Student: One glutamate stands out at this site, set in a strand with a lysine close by on either side. It belongs to the hydrogenase maturation factor HypA, and the binder is a nanobody.

The target sequence: MHELSLAQNIIETVKQNVTAGELGKVREVIVEVGAFSGVVADSLKFSFEAINAGTELKNAVMKIIDIPFCLRCIDCGNETSTEIPMLLCSICGSSNTQILSGDELRVKELKIEEE

The starting binder: EVQLLESGGGLVQAGDSLRLSCAASGRTFSGRPMGWFRQAPGKEREFVAAINLGNGNTYYADSVKGRFTISRDNAKNTVYLQMNSLKPEDTAIYYCAASRHVLFTGYSPDDRYDYWGQGTQVTVSS

Structure prediction before any mutation:
Amino acid sequence: MHELSLAQNIIETVKQNVTAGELGKVREVIVEVGAFSGVVADSLKFSFEAINAGTELKNAVMKIIDIPFCLRCIDCGNETSTEIPMLLCSICGSSNTQILSGDELRVKELKIEEE
Amino acid sequence: EVQLLESGGGLVQAGDSLRLSCAASGRTFSGRPMGWFRQAPGKEREFVAAINLGNGNTYYADSVKGRFTISRDNAKNTVYLQMNSLKPEDTAIYYCAASRHVLFTGYSPDDRYDYWGQGTQVTVSS
């Protein structure tokens, strides 16, 4: 499953950025997911939590920040956002566009329990 | 328990340099920002510089860019602030701060720091 493999990569990122003694103290993993990333956020969250059940990360919850899809038209200069990931300017119809946001999939922050 | 201990403050002349140190104990801050803030008399505390101890990325307030350099010695769990070309307006109590949380992107000065030192006085005379 695509989201299962992505969840495993995120878990590896967590392990590379905390010590073994801190794994049980990870409470939140904050992930930015773009509207045009190809990722189903709820499936990613479910996979992450399912893999971690019964492990040192059992208390870690994934939190998703949705990033909207936004374009800049190079021909007319307008910036538009849309729920439909089309690379066309909705104002002038040009295909000469630049993605401003919405293709992200990245870990933003790990929140660690205070001792 | 977590403790941050600043050192290296003092009285200097305008144009001089000074190096502040912040030693952290009580836990490892790998992957976490540590940084410096300052507070002049009658003013609000303001961000000076920060470094992510995992990847080494640095951040500076506009007022100190090009004059101050933040660095780290992870083996000693210590962060340094090299302050060059000091001005009287740099006079302040300098506080070391550290975050409990790992940050990969984005940066917000005050609301990301859980641990604070007692401060060290820097005075720059004209």

Tutor: Numbering runs sequentially along each chain, without an antibody scheme. That glutamate is the target's Glu109, and the binder's CDR3 loop lies along its strand, beside a helix bearing Thr13 and Asn17. Every structure here, and every gain, loss or tie, is computed rather than measured. Each mutant is compared with the reference, the best design so far.

Student: In CDR3, His101 rests against the target's Lys111 and hydrogen-bonds to the Ile112 backbone, while Val102 packs against Leu110 and pairs with its backbone. Would H101Y with V102L be a gain or a loss for binding?

Tutor: A predicted loss. The mutant has no reliable placement on the target. Larger side chains may disturb the backbone pairing, but the two edits can't be judged separately.

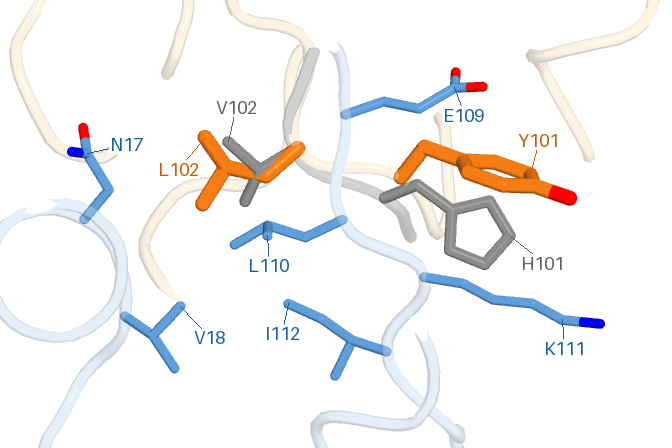
H101Y and V102L near target residues Glu109 to Ile112, Asn17 and Val18, with old side chains gray, new ones orange and the target's residues blue. Throughout, dashed lines are the polar contacts of just the one model drawn; the text follows the consensus of the predictions, so the two can differ.

Student: The binder's Phe104 touches the target's Thr13, Asn17 and Val107 through Leu110, and pairs with the Lys108 backbone. Arg112, also in CDR3, forms a salt bridge with Glu109 but sits near the like-charged Lys111. Rate F104T with R112Y.

Tutor: Harmful, most likely, and the predicted pose is uncertain. Giving up a broad hydrophobic contact or a salt bridge could each explain it.

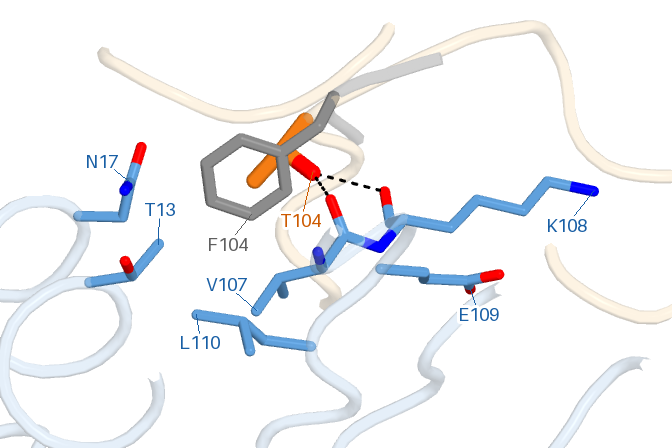
F104T with the target's Thr13, Asn17 and Val107 to Leu110.

Student: If the binder carried H101I alone, replacing the histidine that meets Lys111 and Ile112, would binding get stronger?

Tutor: No, it is expected to weaken, with no dependable pose. Isoleucine has no polar group to offer, which may matter beside the target's exposed backbone.

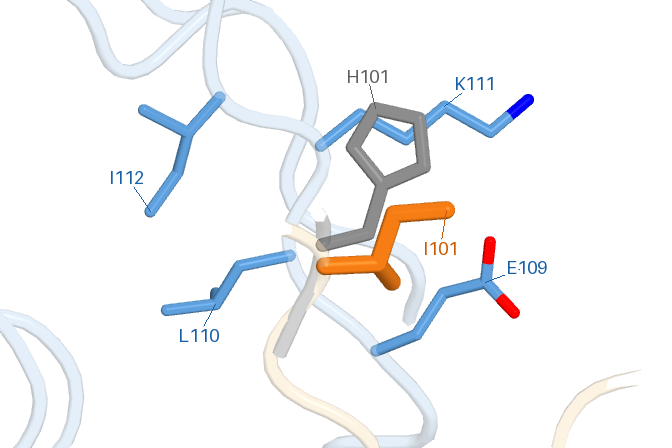
H101I beside the target's Glu109 to Ile112.

Student: Arg100 in CDR3 hydrogen-bonds to the target's Ile112 backbone and leans on Glu114. Is binding impaired by R100D?

Tutor: Yes, impaired, according to the prediction, and the binder finds no settled position. Aspartate is probably too short to reach, and it brings negative charge toward a run of glutamates.

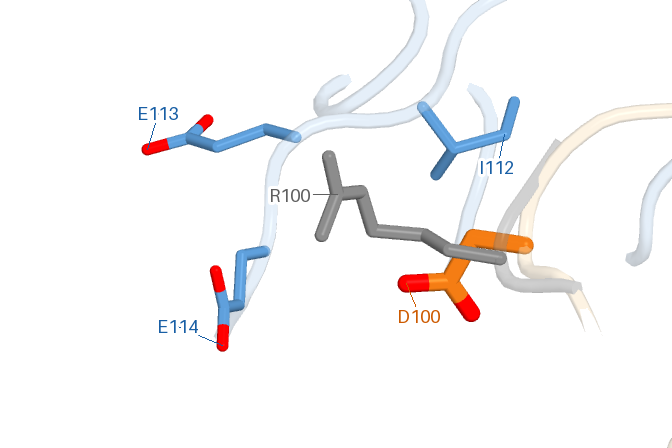
R100D, laid onto the reference pose, with the target's Ile112, Glu113 and Glu114.

Student: The binder's Leu103 lies against Glu109, and Thr105 only grazes the target's Glu32, Arg106, Val107 and Lys108. Is binding better after L103R with T105V, or not?

Tutor: Better, yes, as modelled, and this mutant becomes the reference. Arg103 forms a salt bridge with Glu109, despite nearing the positive Lys108. Val105 packs against Arg106 and Lys108 and pairs with the Lys108 backbone, and His101 now touches Glu109. Charge matching and valine's liking for strands could both help, though neither edit can claim the credit alone.

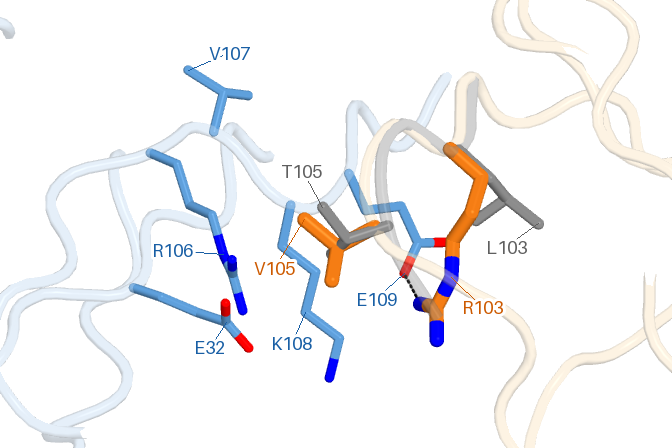
L103R and T105V with the target's Glu32 and Arg106 to Glu109.

Student: Tyr115, at the end of CDR3, just brushes the target's Glu114. Could Y115I boost binding?

Tutor: No, it is predicted to reduce binding, and no trustworthy pose emerges. So faint a contact doesn't explain that. Perhaps the tyrosine supports the loop's own shape.

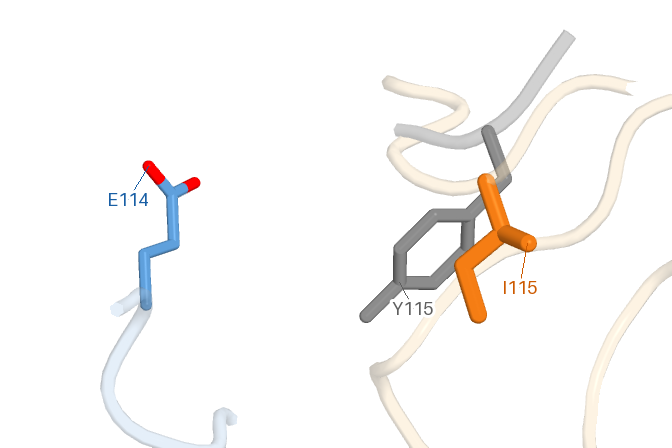
Y115I near the target's Glu114.

Student: The binder's His101 now touches Glu109, Lys111 and Ile112, keeping its hydrogen bond to the Ile112 backbone. Would H101F be a gain or a loss?

Tutor: A computed loss, with the placement in doubt. Phenylalanine keeps a flat ring but lacks the ring nitrogens. Since isoleucine and the tyrosine-containing mutant also lose, histidine's combination of compactness and polarity may be what fits.

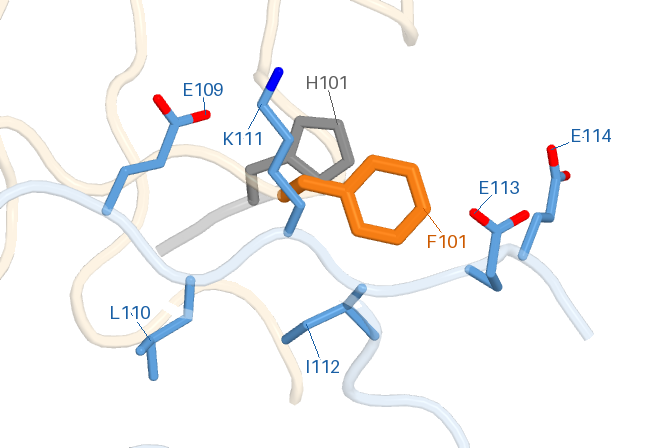
H101F, laid onto the reference pose, with the target's Glu109 to Glu114.

Student: The binder's Phe104 still spans Thr13, Asn17, Val107, Lys108 and Leu110 of the target. Rate F104L.

Tutor: Beneficial, most likely, and by a large predicted margin, so it is carried forward. Leu104 packs only against Val107 but keeps the backbone bond to Lys108, and the pose shifts. The binder's Arg32 reaches Ile112, and its Asn55 touches Gln16 and hydrogen-bonds to that backbone. Arg103 escapes Lys108, while His101 leaves Glu109 and the binder's Arg27 loses a salt bridge to Glu22. A smaller but still hydrophobic side chain may let the nanobody settle better.

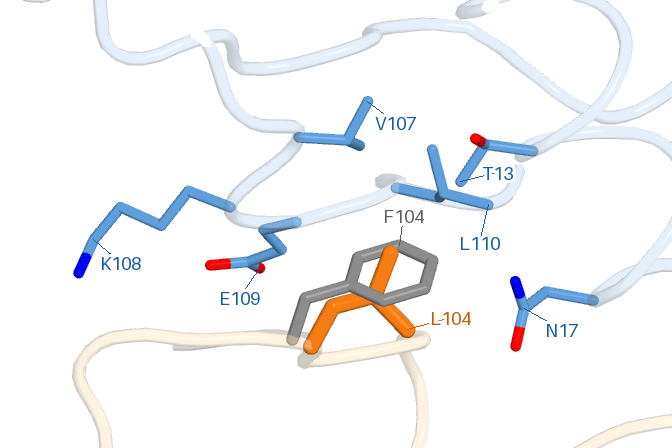
F104L with the target's Thr13, Asn17 and Val107 to Leu110.

Student: Gly54 in CDR2 makes only glancing contact with the target's Thr19. If the binder carried G54H, would binding get stronger?

Tutor: No, it is predicted to weaken. His54 hydrogen-bonds to Asn17, which Leu104 now touches too, but Asn55 lets go of Gln16 and Arg32 leaves Ile112. The added bulk seems to cost more than the new bond returns.

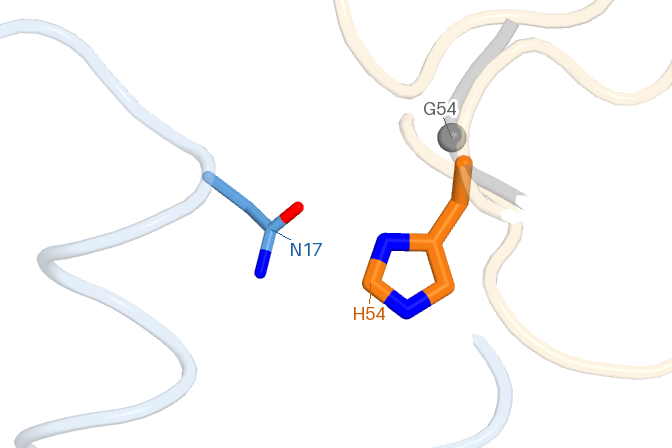
G54H by the target's Asn17, with the old binder laid onto the new pose.

Student: The binder's Arg100 now makes a salt bridge with Glu114, and Val105 sits against Arg106 and Lys108, paired with the Lys108 backbone. Is binding impaired by R100N with V105I?

Tutor: Yes, severely in the prediction, with no credible pose. Asparagine can't form that salt bridge, which fits the earlier aspartate result, but isoleucine might also crowd the strand. Their shares are unknown.

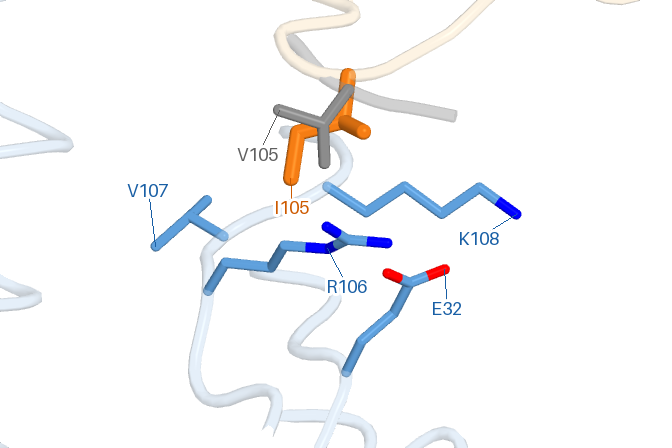
V105I with the target's Glu32, Arg106, Val107 and Lys108.

Student: Arg27 in CDR1 scarcely reaches the target's Glu115. Is binding better after R27S, or not?

Tutor: Not. It's modelled as far worse. Ser27 merely skims Glu22, and the pose moves: Leu104 gains Asn17, but Arg32 loses Ile112 and Asn55 loses Gln16. The old contact is too slight to account for this, though arginine's charge may attract these acidic loops from a distance.

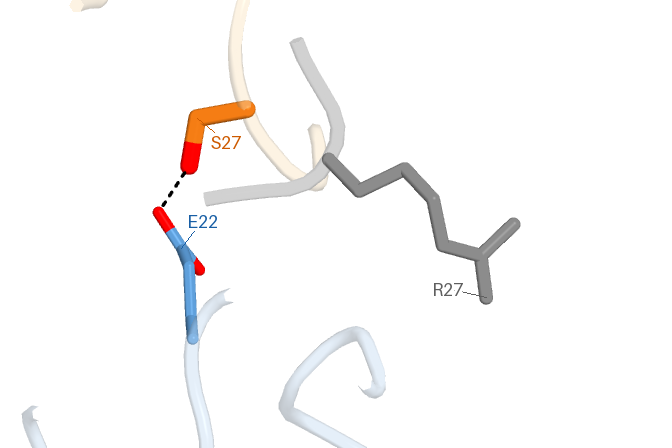
R27S near the target's Glu22, with the old binder laid onto the new pose.

Student: The binder's Val102 packs against Leu110 and shares a backbone hydrogen bond with it. Could V102F boost binding?

Tutor: Yes, it is predicted to boost binding, and this is the new reference. Phe102 keeps the backbone bond and touches Asn17, Val18, Leu110 and Ile112, while Leu104 also reaches Leu110. The ring appears to fill a mostly hydrophobic space between the target's helix and strand.

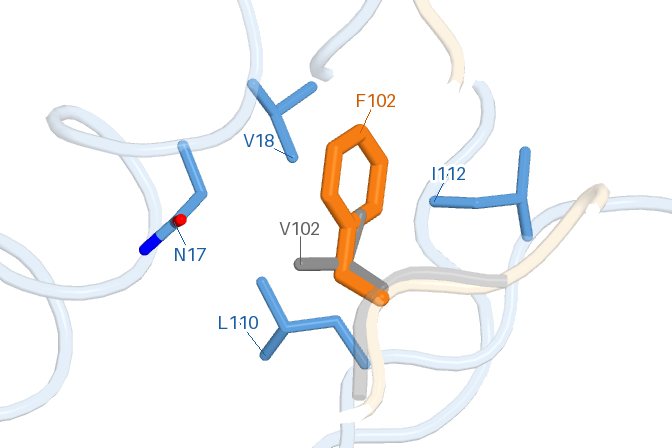
V102F among the target's Asn17, Val18, Leu110 and Ile112.

Student: With the binder's Phe102 against those four residues, would F102D be a gain or a loss?

Tutor: A large predicted loss, leaving no convincing pose. Burying a carboxylate among valine, leucine and isoleucine would strip away its water without offering a counter-charge.

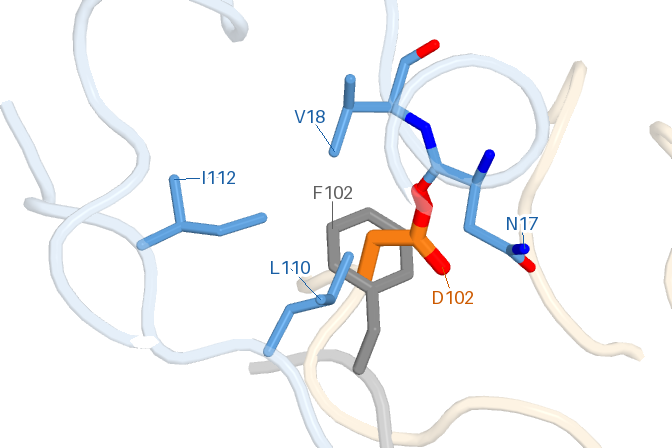
F102D among the target's Asn17, Val18, Leu110 and Ile112.

Student: In this reference, the binder's Arg27 forms a salt bridge with Glu115. Rate R27Y.

Tutor: Harmful, most likely, and greatly so in the prediction. Tyr27 makes no lasting contact with the target. With both a small and a large neutral replacement losing, positive charge looks like the useful feature.

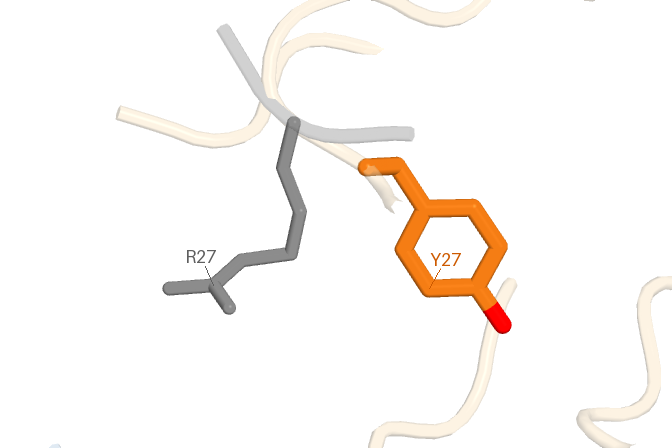
R27Y, with the old binder laid onto the new pose and no target residue near enough to draw.

Student: If the binder carried F102I, swapping one hydrophobic side chain for another against Asn17, Val18, Leu110 and Ile112, would binding get stronger?

Tutor: No, it is expected to weaken sharply. Ile102 keeps Asn17, Leu110 and the backbone bond but misses Val18 and Ile112, and Leu104 loses Leu110. Like valine, it apparently lacks the ring's reach.

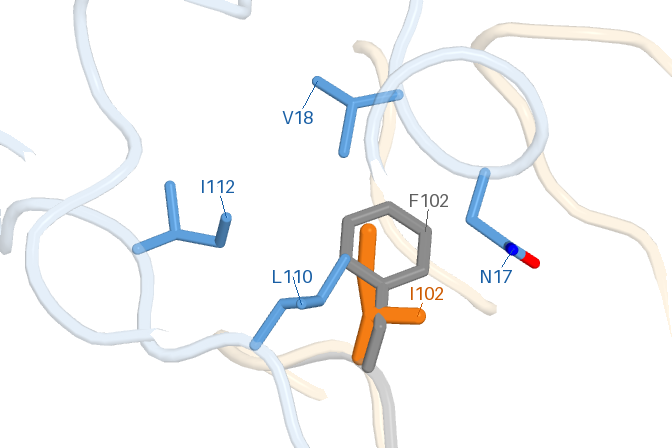
F102I among the target's Asn17, Val18, Leu110 and Ile112.

Student: Tyr107 in CDR3 lies against the target's Lys108 and Glu109 and hydrogen-bonds to the glutamate. Is binding impaired by Y107V?

Tutor: Yes, heavily impaired, as computed. Val107 holds no stable contact, the binder's Gly106 loses its backbone bond to Lys108, and the Arg27 bridge to Glu115 goes too. Valine probably lacks both the length and the hydroxyl this spot calls for.

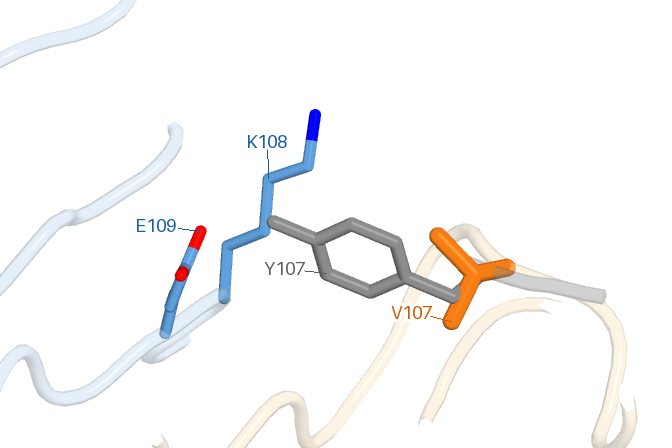
Y107V beside the target's Lys108 and Glu109.

Student: Which design comes out best overall?

Tutor: The one carrying V102F, L103R, F104L and T105V. It is predicted to bind far better than the start, with a confidently modelled interface.

Its sequence: EVQLLESGGGLVQAGDSLRLSCAASGRTFSGRPMGWFRQAPGKEREFVAAINLGNGNTYYADSVKGRFTISRDNAKNTVYLQMNSLKPEDTAIYYCAASRHFRLVGYSPDDRYDYWGQGTQVTVSS

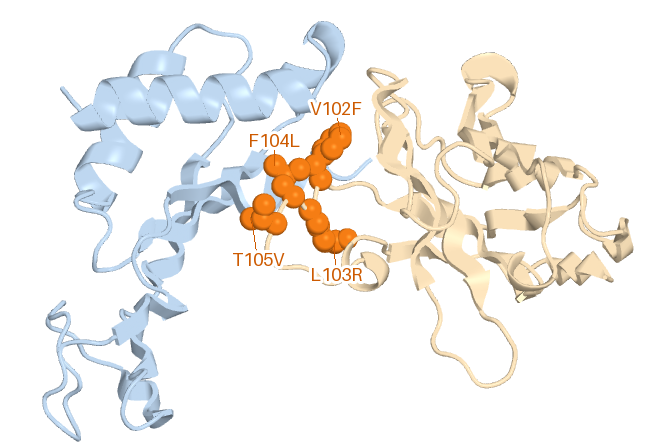
The final complex, with the target pale blue, the binder pale orange and side chains that differ from the start as orange spheres.

Student: So what does this target want from a binder?

Tutor: The predictions favor a CDR3 that pairs with the target's strand, through backbone bonds from binder position 102 to Leu110 and from 104 to 106 to Lys108. Position 102 suits an aromatic ring reaching Val18 and Ile112, while 104 does better with leucine than phenylalanine. Position 101 favors histidine, and 107 a tyrosine that bonds to Glu109. Arg103 and Val105 are favored as a pair.

Around that core, the best design matches the target's glutamates with arginines: binder Arg27 to Glu115, Arg32 to Glu22, Arg100 to Glu114 and Arg103 to Glu109. In CDR2, Asn52 and Asn55 hold the helix backbone at Asn17 and Gln16.

The predictions argue against aspartate at binder position 100 or 102, a small branched side chain at 102 or 107, a nonpolar one at 101, and histidine's bulk at 54. They also discourage treating lightly touching residues such as Arg27 and Tyr115 as free to change.